# Antibody Fv design against an Enterococcus plasmid replication protein

This site on an Enterococcus plasmid replication protein posed a problem of mixed chemistry. Its helices and neighbouring loops set greasy side chains among acidic and basic ones, so a binder had to cover nonpolar surface while accommodating the charges beside it. Every structure and every change in binding described here came from computation, and none was checked by experiment.

Target sequence: MTTDRQPKEMLTVKELAEFFGISRQAMRKHVDNLEPTYLAKNSQGYKTVLWSGVVHLADKLGRPELLEAFEIPDTASYDSIETKLFAQLQQKDAQIEQLQSLLAQQQKLLDQQQQLTLQANKQILLLTPQERLSDDLNK

Starting Fv: VH: EVQLQESGPSLVKPSQTLSLTCSVTGDTSRYKRWNWIRKFPGNKLEYMGYILDNIVIDYNPSLKSRISITRDTSKNQYYLQLNSVTTEDTATYYCARLSRFTDDNYWGQGTTLTVSS VL: DVLMTQTPLSLPVSLGDQASISCRSSQSLLNYFGEYQLEWYLQKPGQSPKLLIYKGSNRASGVPDRFSGSGSGTDFTLKISRVEAEDLGVYYCFQTTHDPFTFGAGTKLELK

Folding the sequences together gives this model.
Amino acid sequence: MTTDRQPKEMLTVKELAEFFGISRQAMRKHVDNLEPTYLAKNSQGYKTVLWSGVVHLADKLGRPELLEAFEIPDTASYDSIETKLFAQLQQKDAQIEQLQSLLAQQQKLLDQQQQLTLQANKQILLLTPQERLSDDLNK
Amino acid sequence: EVQLQESGPSLVKPSQTLSLTCSVTGDTSRYKRWNWIRKFPGNKLEYMGYILDNIVIDYNPSLKSRISITRDTSKNQYYLQLNSVTTEDTATYYCARLSRFTDDNYWGQGTTLTVSS
Amino acid sequence: DVLMTQTPLSLPVSLGDQASISCRSSQSLLNYFGEYQLEWYLQKPGQSPKLLIYKGSNRASGVPDRFSGSGSGTDFTLKISRVEAEDLGVYYCFQTTHDPFTFGAGTKLELK
């Protein structure tokens, strides 16, 4: 990292490995252990780590003070926005999980209704006099 | 100069919630762990947990069901809440800023809490 | 949790003696950067703990050179070459490699 004006909202695995001075393979393992709420993709589709995730990584590696070396303009405002966005994403993830559960429940109830309808139709057919008479004649 | 000062009650009854405040002056660093440690009668020290920039919060597993650590950056304070205390929580409580790689460590003077009915 | 075993728990000395305190961890304290995150603290009666040694062997600012730390892996030692009255109190080893951070049980350095 050669620039002290690097106010990046997210960093790639390569950038993180270079910053912390560990191999890309080691950094990838650390990144793979992060909660998904700390992960994103950049405009080119590469996997990236949001700044809050970078803080978690630095803390886990025991070097959170290294982040003080970043010259991040307006970091208090930037970090506040990032915190609000993470809370909102967690909220939306919980809502998606709840909706998926309700959808699964609804599909299950629909299947049960279809089974009950099928059984009711079978009972109507068994009581039909024409079908009962036909069974007798085929005997 | 960085200074830390604990404040809160000196006596709490069993089953109540302990609430302590650590006031910090001389430092608004974002990326340092702000820790709570306690010393029991008999001189045993226990690391309780920490907060880092309201982003990372983690607790000693032995306390996880009862402990909460929060921070108010506008007041430069952080807080300890310990629920459902028993006489075994009687201790001197310290707030501390700990650097894991340098000698830049600061401790409050400690506040003694007695849990008694 | 990483268990930190300090020996001895009580160390009676005469002033001018050499003192040696051992700390053994249940896991290696080596971090990803090849450093041992082991600290030594002294707590005198009525005072907060004061850092003596960090990263196993580095003396903190203002700590006299009669204090030295050594060790690697799981075995660490604090030595005091000539004990002075101001050195009396309880010594703790403290590891910060693994969460949660853990302390040794303490070694009380006291006069015979």
């Amino acid at each position: 990292m050669t620039t002290d004006r690097q106010p990046k909202e997210m960093l790639t695995v390569k950038e993180l490995a270079e910053f912390f001075g560990i191999s890309r393979q080691a950094m990838r393992k650390h990144v793979d252990n992060l909660e998904p709420t700390y992960l994103a993709k950049n405009s080119q589709g590469y996997k990236t780590v949001l700044w809050s995730g970078v803080v978690h990584l630095a803390d886990k590696l025991g070097r959170p003070e290294l982040l003080e070396a970043f010259e991040i303009p307006d970091t208090a405002s930037y970090d506040s926005i990032e915190t609000k966005l993470f809370a909102q994403l967690q909220q939306k993830d919980a809502q998606i999980e709840q909706l998926q559960s309700l959808l699964a429940q609804q599909q299950k109830l629909l299947d049960q209704q279809q089974q009950l309808t099928l059984q009711a139709n079978k009972q109507i057919l068994l009581l039909t006099p024409q079908e009962r008479l036909s069974d007798d004649l085929n005997k | 100069e960085v200074q830390l000062q604990e404040s809160g009650p000196s006596l709490v009854k069993p089953s109540q919630t302990l609430s302590l405040t650590c006031s910090v002056t001389g430092d608004t660093s974002r990326y340092k762990r702000w820790n709570w440690i306690r010393k029991f009668p008999g001189n045993k020290l226990e690391y309780m947990g920490y907060i880092l920039d309201n982003i990372v919060i983690d607790y000693n597993p032995s306390l996880k069901s009862r402990i909460s650590i929060t921070r108010d950056t506008s007041k430069n304070q952080y807080y300890l809440q310990l629920n459902s205390v028993t006489t075994e929580d009687t201790a001197t409580y310290y707030c501390a800023r700990l650097s894991r790689f340098t000698d830049d460590n600061y401790w409050g003077q400690g506040t003694t809490l007695t849990v008694s009915s | 949790d990483v268990l930190m075993t300090q020996t001895p728990l009580s160390l009676p000395v005469s002033l001018g003696d050499q003192a040696s305190i051992s700390c053994r961890s249940s896991q290696s304290l080596l971090n990803y950067f090849g450093e041992y995150q082991l600290e030594w603290y002294l707590q005198k009666p009525g005072q907060s703990p004061k850092l003596l040694i960090y990263k196993g062997s580095n003396r903190a600012s203002g700590v006299p050179d009669r204090f030295s730390g050594s060790g690697s892996g799981t075995d660490f030692t604090l030595k005091i070459s000539r004990v002075e009255a101001e050195d009396l109190g309880v010594y703790y080893c403290f590891q910060t490699t693994h969460d949660p951070f853990t302390f040794g049980a303490g070694t009380k350095l006291e006069l015979k």

Numbering runs sequentially along each chain and follows no antibody scheme. Binder residues are marked heavy or light, and unmarked residues belong to the target.

Candidate 1. Computed for heavy Y31K with light Y32F: much weaker binding than the starting design. Heavy Tyr31 had hydrogen-bonded to the target's Trp51 and lain against Trp51, Val55, Pro64, Leu67 and Glu68, while light Tyr32 had rested on His30 and Leu61. The candidate could not be placed reliably, so its contacts were unknown. A charged, flexible lysine was plausibly a poor substitute for a ring on that mostly nonpolar patch, though the two changes were not separated.

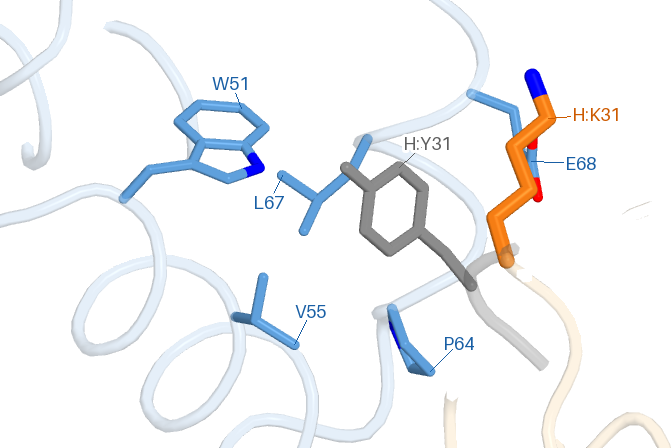
Heavy Y31K is laid onto the earlier pose near Trp51, Val55, Pro64, Leu67 and Glu68, with the old side chain gray, the new one orange and target residues blue. The close-ups each come from a single predicted structure, whose polar contacts are dashed; the text counts only contacts that most of the models share.

Candidate 2. After heavy R30K and Y31N, predicted affinity fell far below that of the best design so far. Heavy Arg30 had hydrogen-bonded to the target's Thr75 and, through its own backbone, to Glu68. Lysine kept the charge but offered fewer hydrogen-bonding options, and asparagine was much smaller and more polar than heavy Tyr31. No dependable pose emerged, and either change could have been responsible.

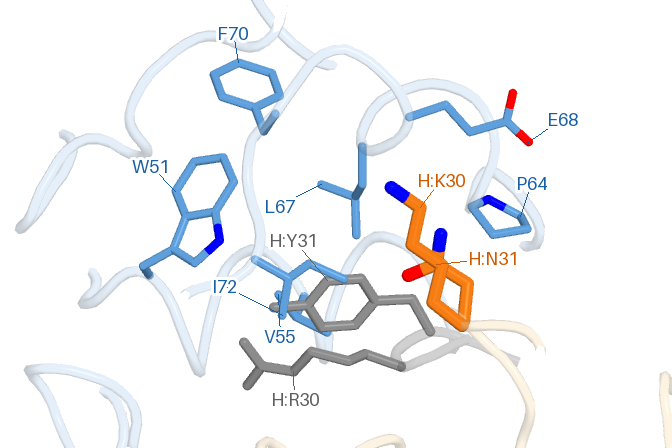
Heavy Y31N and R30K are shown with the target's Trp51, Val55, Pro64, Leu67, Glu68, Phe70 and Ile72.

Candidate 3. Light F33H was flagged as probably looser in the model than the best design so far. Light Phe33 had packed against the target's Arg63. The variant's placement was uncertain, but a smaller, more polar ring may have provided less useful packing surface.

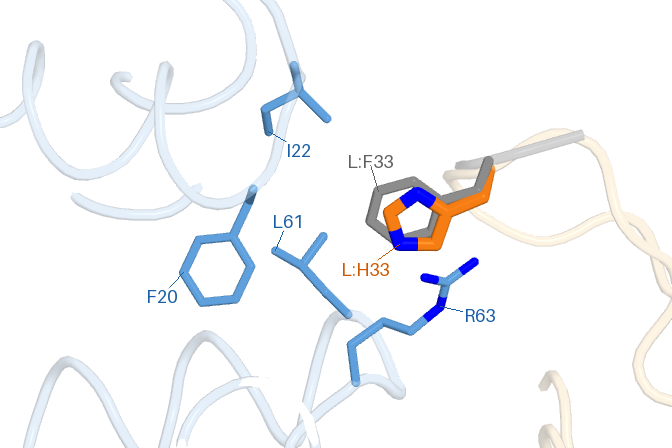
Light F33H is overlaid on the earlier pose beside the target's Phe20, Ile22, Leu61 and Arg63.

Candidate 4. The calculation for heavy Y31H gave much weaker binding, again without a trustworthy pose. This change came alone, so it showed that replacing heavy Tyr31 was enough to cause a large loss. Histidine was still aromatic, but presumably lacked the size and nonpolar surface to cover the target's Val55, Pro64 and Leu67.

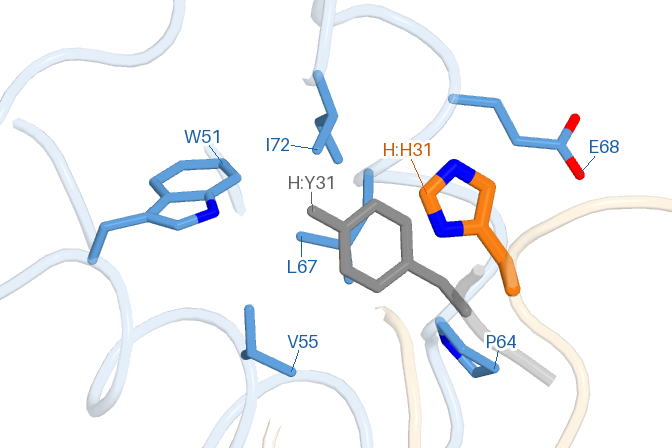
Heavy Y31H is shown among the target's Trp51, Val55, Pro64, Leu67, Glu68 and Ile72.

Candidate 5. Modelled affinity decreased sharply with heavy R33S and Y50G. Both original residues had engaged the target's Asp59, heavy Arg33 through a salt bridge and heavy Tyr50 through a hydrogen bond and packing. The variant had no reliable position on the target. Serine and glycine probably left the carboxylate short of partners, although the cost of each was unknown.

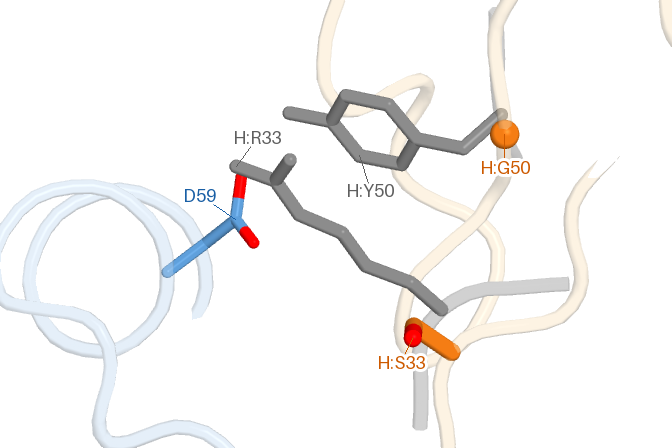
Heavy Y50G and R33S are superimposed on the earlier pose at the target's Asp59.

Candidate 6. Heavy Y50L with L52M was predicted to be far looser than the best design so far. Leucine lacked the ring and hydroxyl that heavy Tyr50 had presented to the target's Asp59. Methionine put a more flexible chain where heavy Leu52 had touched Val55, Asp59 and Pro64. Poorer shape fit was a possible cause, but the pose was too uncertain to tell. The starting design remained the best so far.

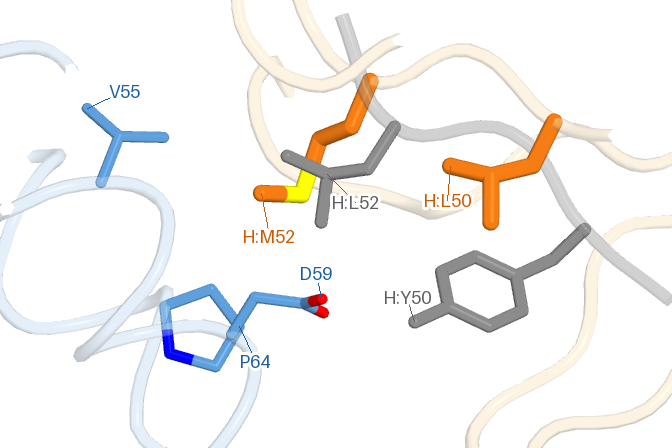
Heavy L52M and Y50L are drawn with the target's Val55, Asp59 and Pro64.

Candidate 7. Computed for light Y32S: tighter binding. Light Tyr32 had packed against the target's His30 and Leu61, whereas serine hydrogen-bonded to His30. A small polar group apparently suited this spot better than a bulky ring. The change was carried forward.

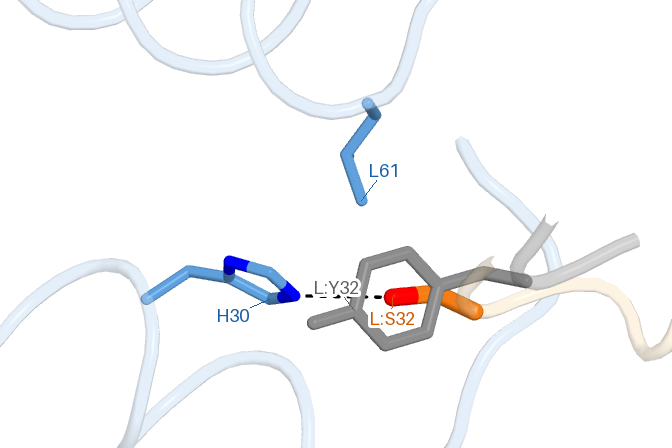
Light Y32S is shown next to the target's His30 and Leu61.

Candidate 8. Expected affinity after heavy R100Y dropped relative to the new best design. Heavy Arg100 had hydrogen-bonded to the backbone of the target's Asp59 and touched Gly62, but tyrosine made no lasting contact. The binder shifted. Heavy Arg33 gained contacts with the Asp59 backbone and Pro64, while heavy Arg30 and Tyr31 lost their backbone hydrogen bonds to Glu68. The cost may have come from this rearrangement as well as from the missing arginine.

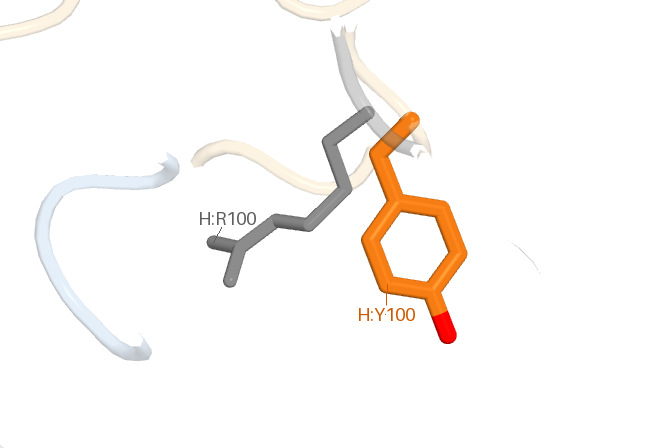
Heavy R100Y is shown with the old binder laid onto the new pose, and no target residue is near enough to be drawn.

Candidate 9. The model flagged heavy L52I with D53Q as probably tighter than the best design so far. Heavy Leu52 had been resting on the target's Asp59 and Pro64, and isoleucine sat on Val55 and Asp59. Heavy Asp53 had made no consistent contact, whereas glutamine reached Ile72. As the pose moved, heavy Arg30 gained a salt bridge with Asp4 and further contacts with Glu68. Heavy Tyr50 lost its hydrogen bond to Asp59, and heavy Tyr31 lost contacts with Glu65 and Glu68. Added packing and the removal of a negative charge near an acidic surface could both have helped. Neither change was tested alone, and both were kept.

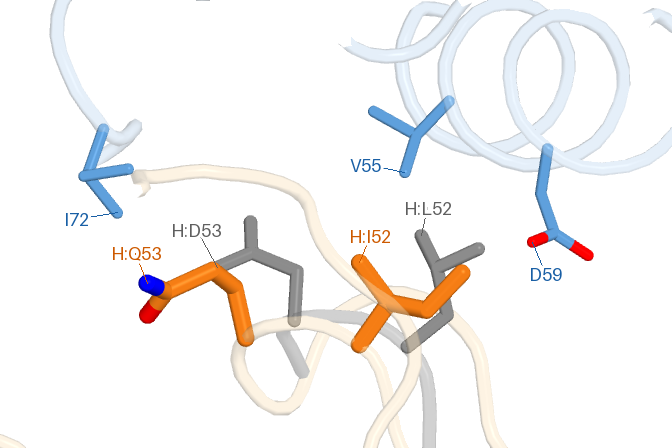
Heavy L52I and D53Q are shown near the target's Val55, Asp59 and Ile72, with the old binder laid onto the new pose.

Candidate 10. Heavy R100Y, made on this updated design, left computed binding about the same. Here heavy Arg100 had formed a salt bridge with the target's Asp59 but had also pressed against the like-charged Lys60. Tyrosine hydrogen-bonded to Asp59 instead. Relief of repulsion may have offset the lost salt bridge, which would explain the difference from candidate 8. The change was not kept.

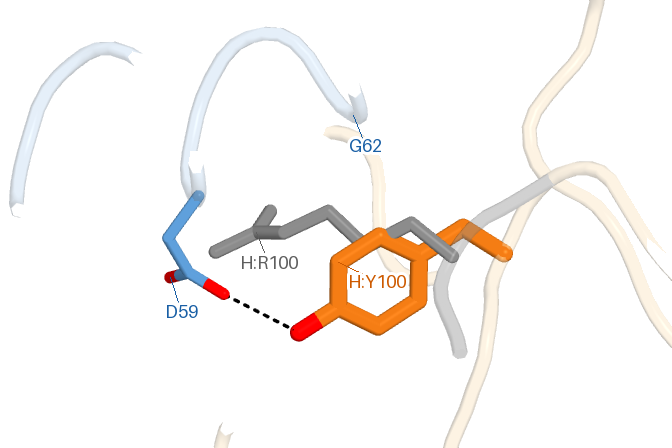
Heavy R100Y appears with the target's Asp59 and Gly62, the old binder being overlaid on the new pose.

Candidate 11. Predicted affinity was also roughly maintained with heavy R100W. Tryptophan gave up the salt bridge to the target's Asp59, avoided the charge conflict with Lys60 and packed on Gly62. The trade again seemed about even, and heavy Arg100 stayed.

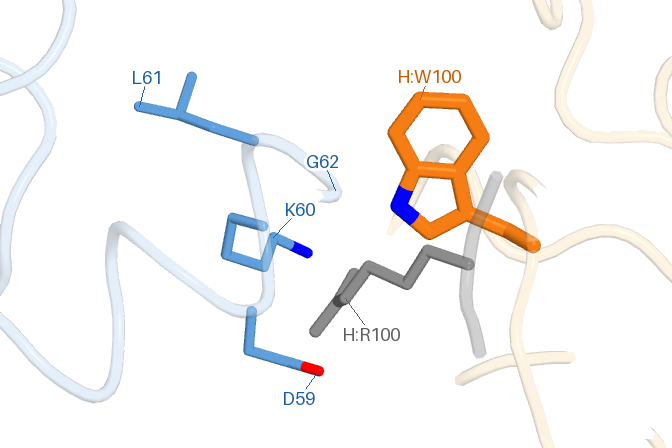
Heavy R100W is shown with the target's Asp59, Lys60, Leu61 and Gly62.

Candidate 12. Heavy Y31E was flagged computationally as far looser than the best design so far. Heavy Tyr31 had been covering the target's Val55, Leu67, Phe70 and Ile72 and hydrogen-bonding to Trp51 and the Glu71 backbone. Glutamate touched Pro64, Leu67 and Glu68, bringing its negative charge close to that of Glu68. The binder moved, and heavy Arg30 lost its salt bridge to Asp4. Repulsion probably added to the problem shared by every replacement here, the loss of a large ring.

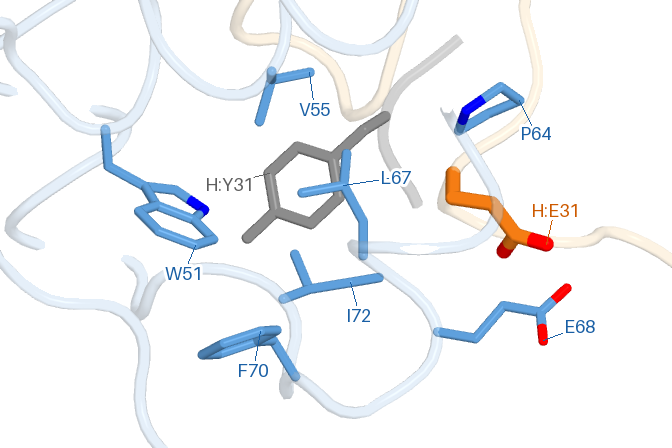
Heavy Y31E is drawn among the target's Trp51, Val55, Pro64, Leu67, Glu68, Phe70 and Ile72.

Candidate 13. Computed for heavy Y50F with light F33Y: tighter binding. Heavy residue 50 only grazed the target, at His56 before and Asp59 after, so its hydroxyl seemed dispensable by this stage. Light Phe33 had packed on Leu61, and tyrosine kept that contact while adding packing and a hydrogen bond to His30. The pose shifted, and heavy Arg100 no longer pressed on Lys60. The contacts pointed toward the light-chain change, without isolating it. Both changes were carried forward.

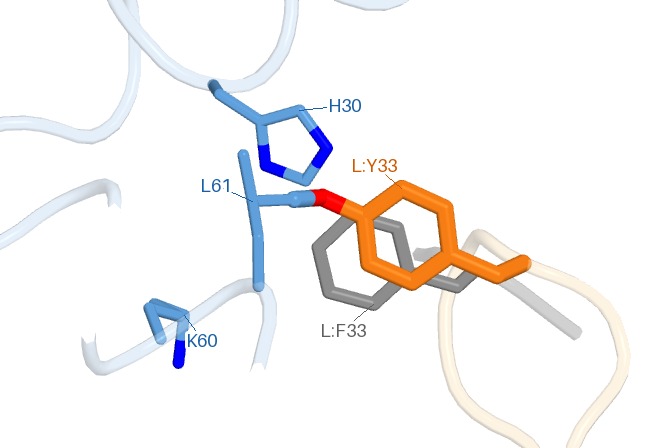
Light F33Y is shown beside the target's His30, Lys60 and Leu61.

Candidate 14. With heavy S29R and R100Y, modelled affinity decreased from that of the best design so far. Heavy Ser29 had only brushed the target's Glu68, and arginine packed against it. Heavy Arg100 had held Asp59 by a salt bridge and a hydrogen bond to its backbone, while tyrosine hydrogen-bonded to Asp59 and packed on it and Gly62. With no Lys60 conflict left to relieve, losing the salt bridge may have gone uncompensated.

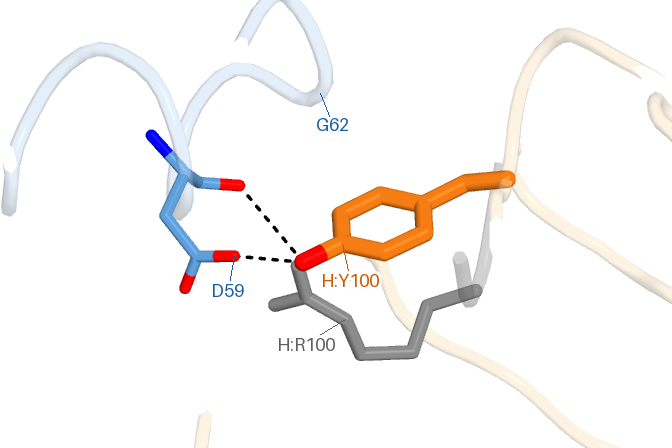
Heavy R100Y is shown with the target's Asp59 and Gly62.

Candidate 15. Heavy S29R alone was predicted to be about indistinguishable from the best design so far. The arginine again packed on the target's Glu68 without forming a salt bridge. Meanwhile heavy Arg30 lost its packing on Glu68, light Tyr33 lost its hydrogen bond to His30, and heavy Asp58 came near the target's like-charged Glu35. The change was not kept. Its neutrality suggested that heavy R100Y, alone or through the combination, had caused the drop in candidate 14.

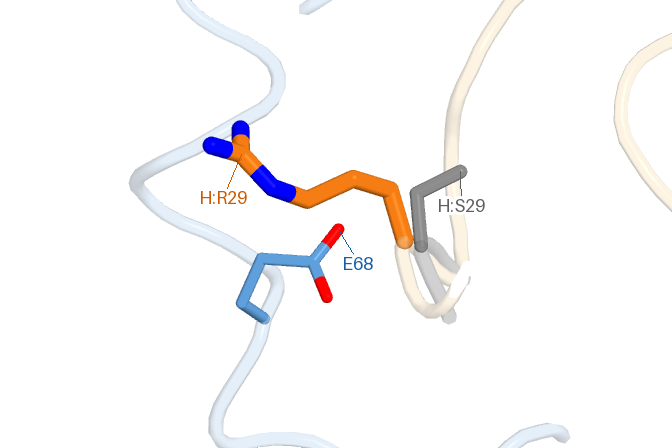
Heavy S29R is shown next to the target's Glu68.

Candidate 13 was the best design overall. It carried heavy Y50F, L52I and D53Q with light Y32S and F33Y, had a confidently modelled interface, and was predicted to bind far better than the starting design.

Final Fv: VH: EVQLQESGPSLVKPSQTLSLTCSVTGDTSRYKRWNWIRKFPGNKLEYMGFIIQNIVIDYNPSLKSRISITRDTSKNQYYLQLNSVTTEDTATYYCARLSRFTDDNYWGQGTTLTVSS VL: DVLMTQTPLSLPVSLGDQASISCRSSQSLLNSYGEYQLEWYLQKPGQSPKLLIYKGSNRASGVPDRFSGSGSGTDFTLKISRVEAEDLGVYYCFQTTHDPFTFGAGTKLELK

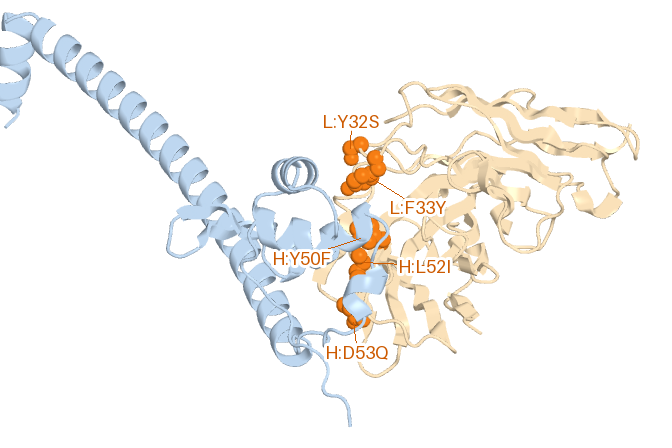
The whole final complex is shown with the target pale blue, the binder pale orange and the side chains that differ from the start as orange spheres.

The predictions favored, above all, tyrosine at heavy 31, covering the target's Val55, Leu67, Phe70 and Ile72. Around Val55, the final design also used the branched nonpolar side chains of heavy Ile52, Ile55 and Val56, with neutral heavy Gln53 on Ile72. Arginines answered the target's acids, heavy Arg30 at Asp4 and heavy Arg33 and Arg100 at Asp59. Near His30 and Leu61, the models preferred a small serine at light 32 and a full-sized aromatic ring at light 33, where tyrosine could also hydrogen-bond.

The predictions argued against smaller or charged residues at heavy 31, histidine at light 33, and stripping away heavy Arg33 and Tyr50 together. Designs that lost the ring at heavy 50 fared badly, though always with a second change. Aromatic replacements at heavy 100 at best broke even, and an extra arginine at heavy 29 brought no predicted gain.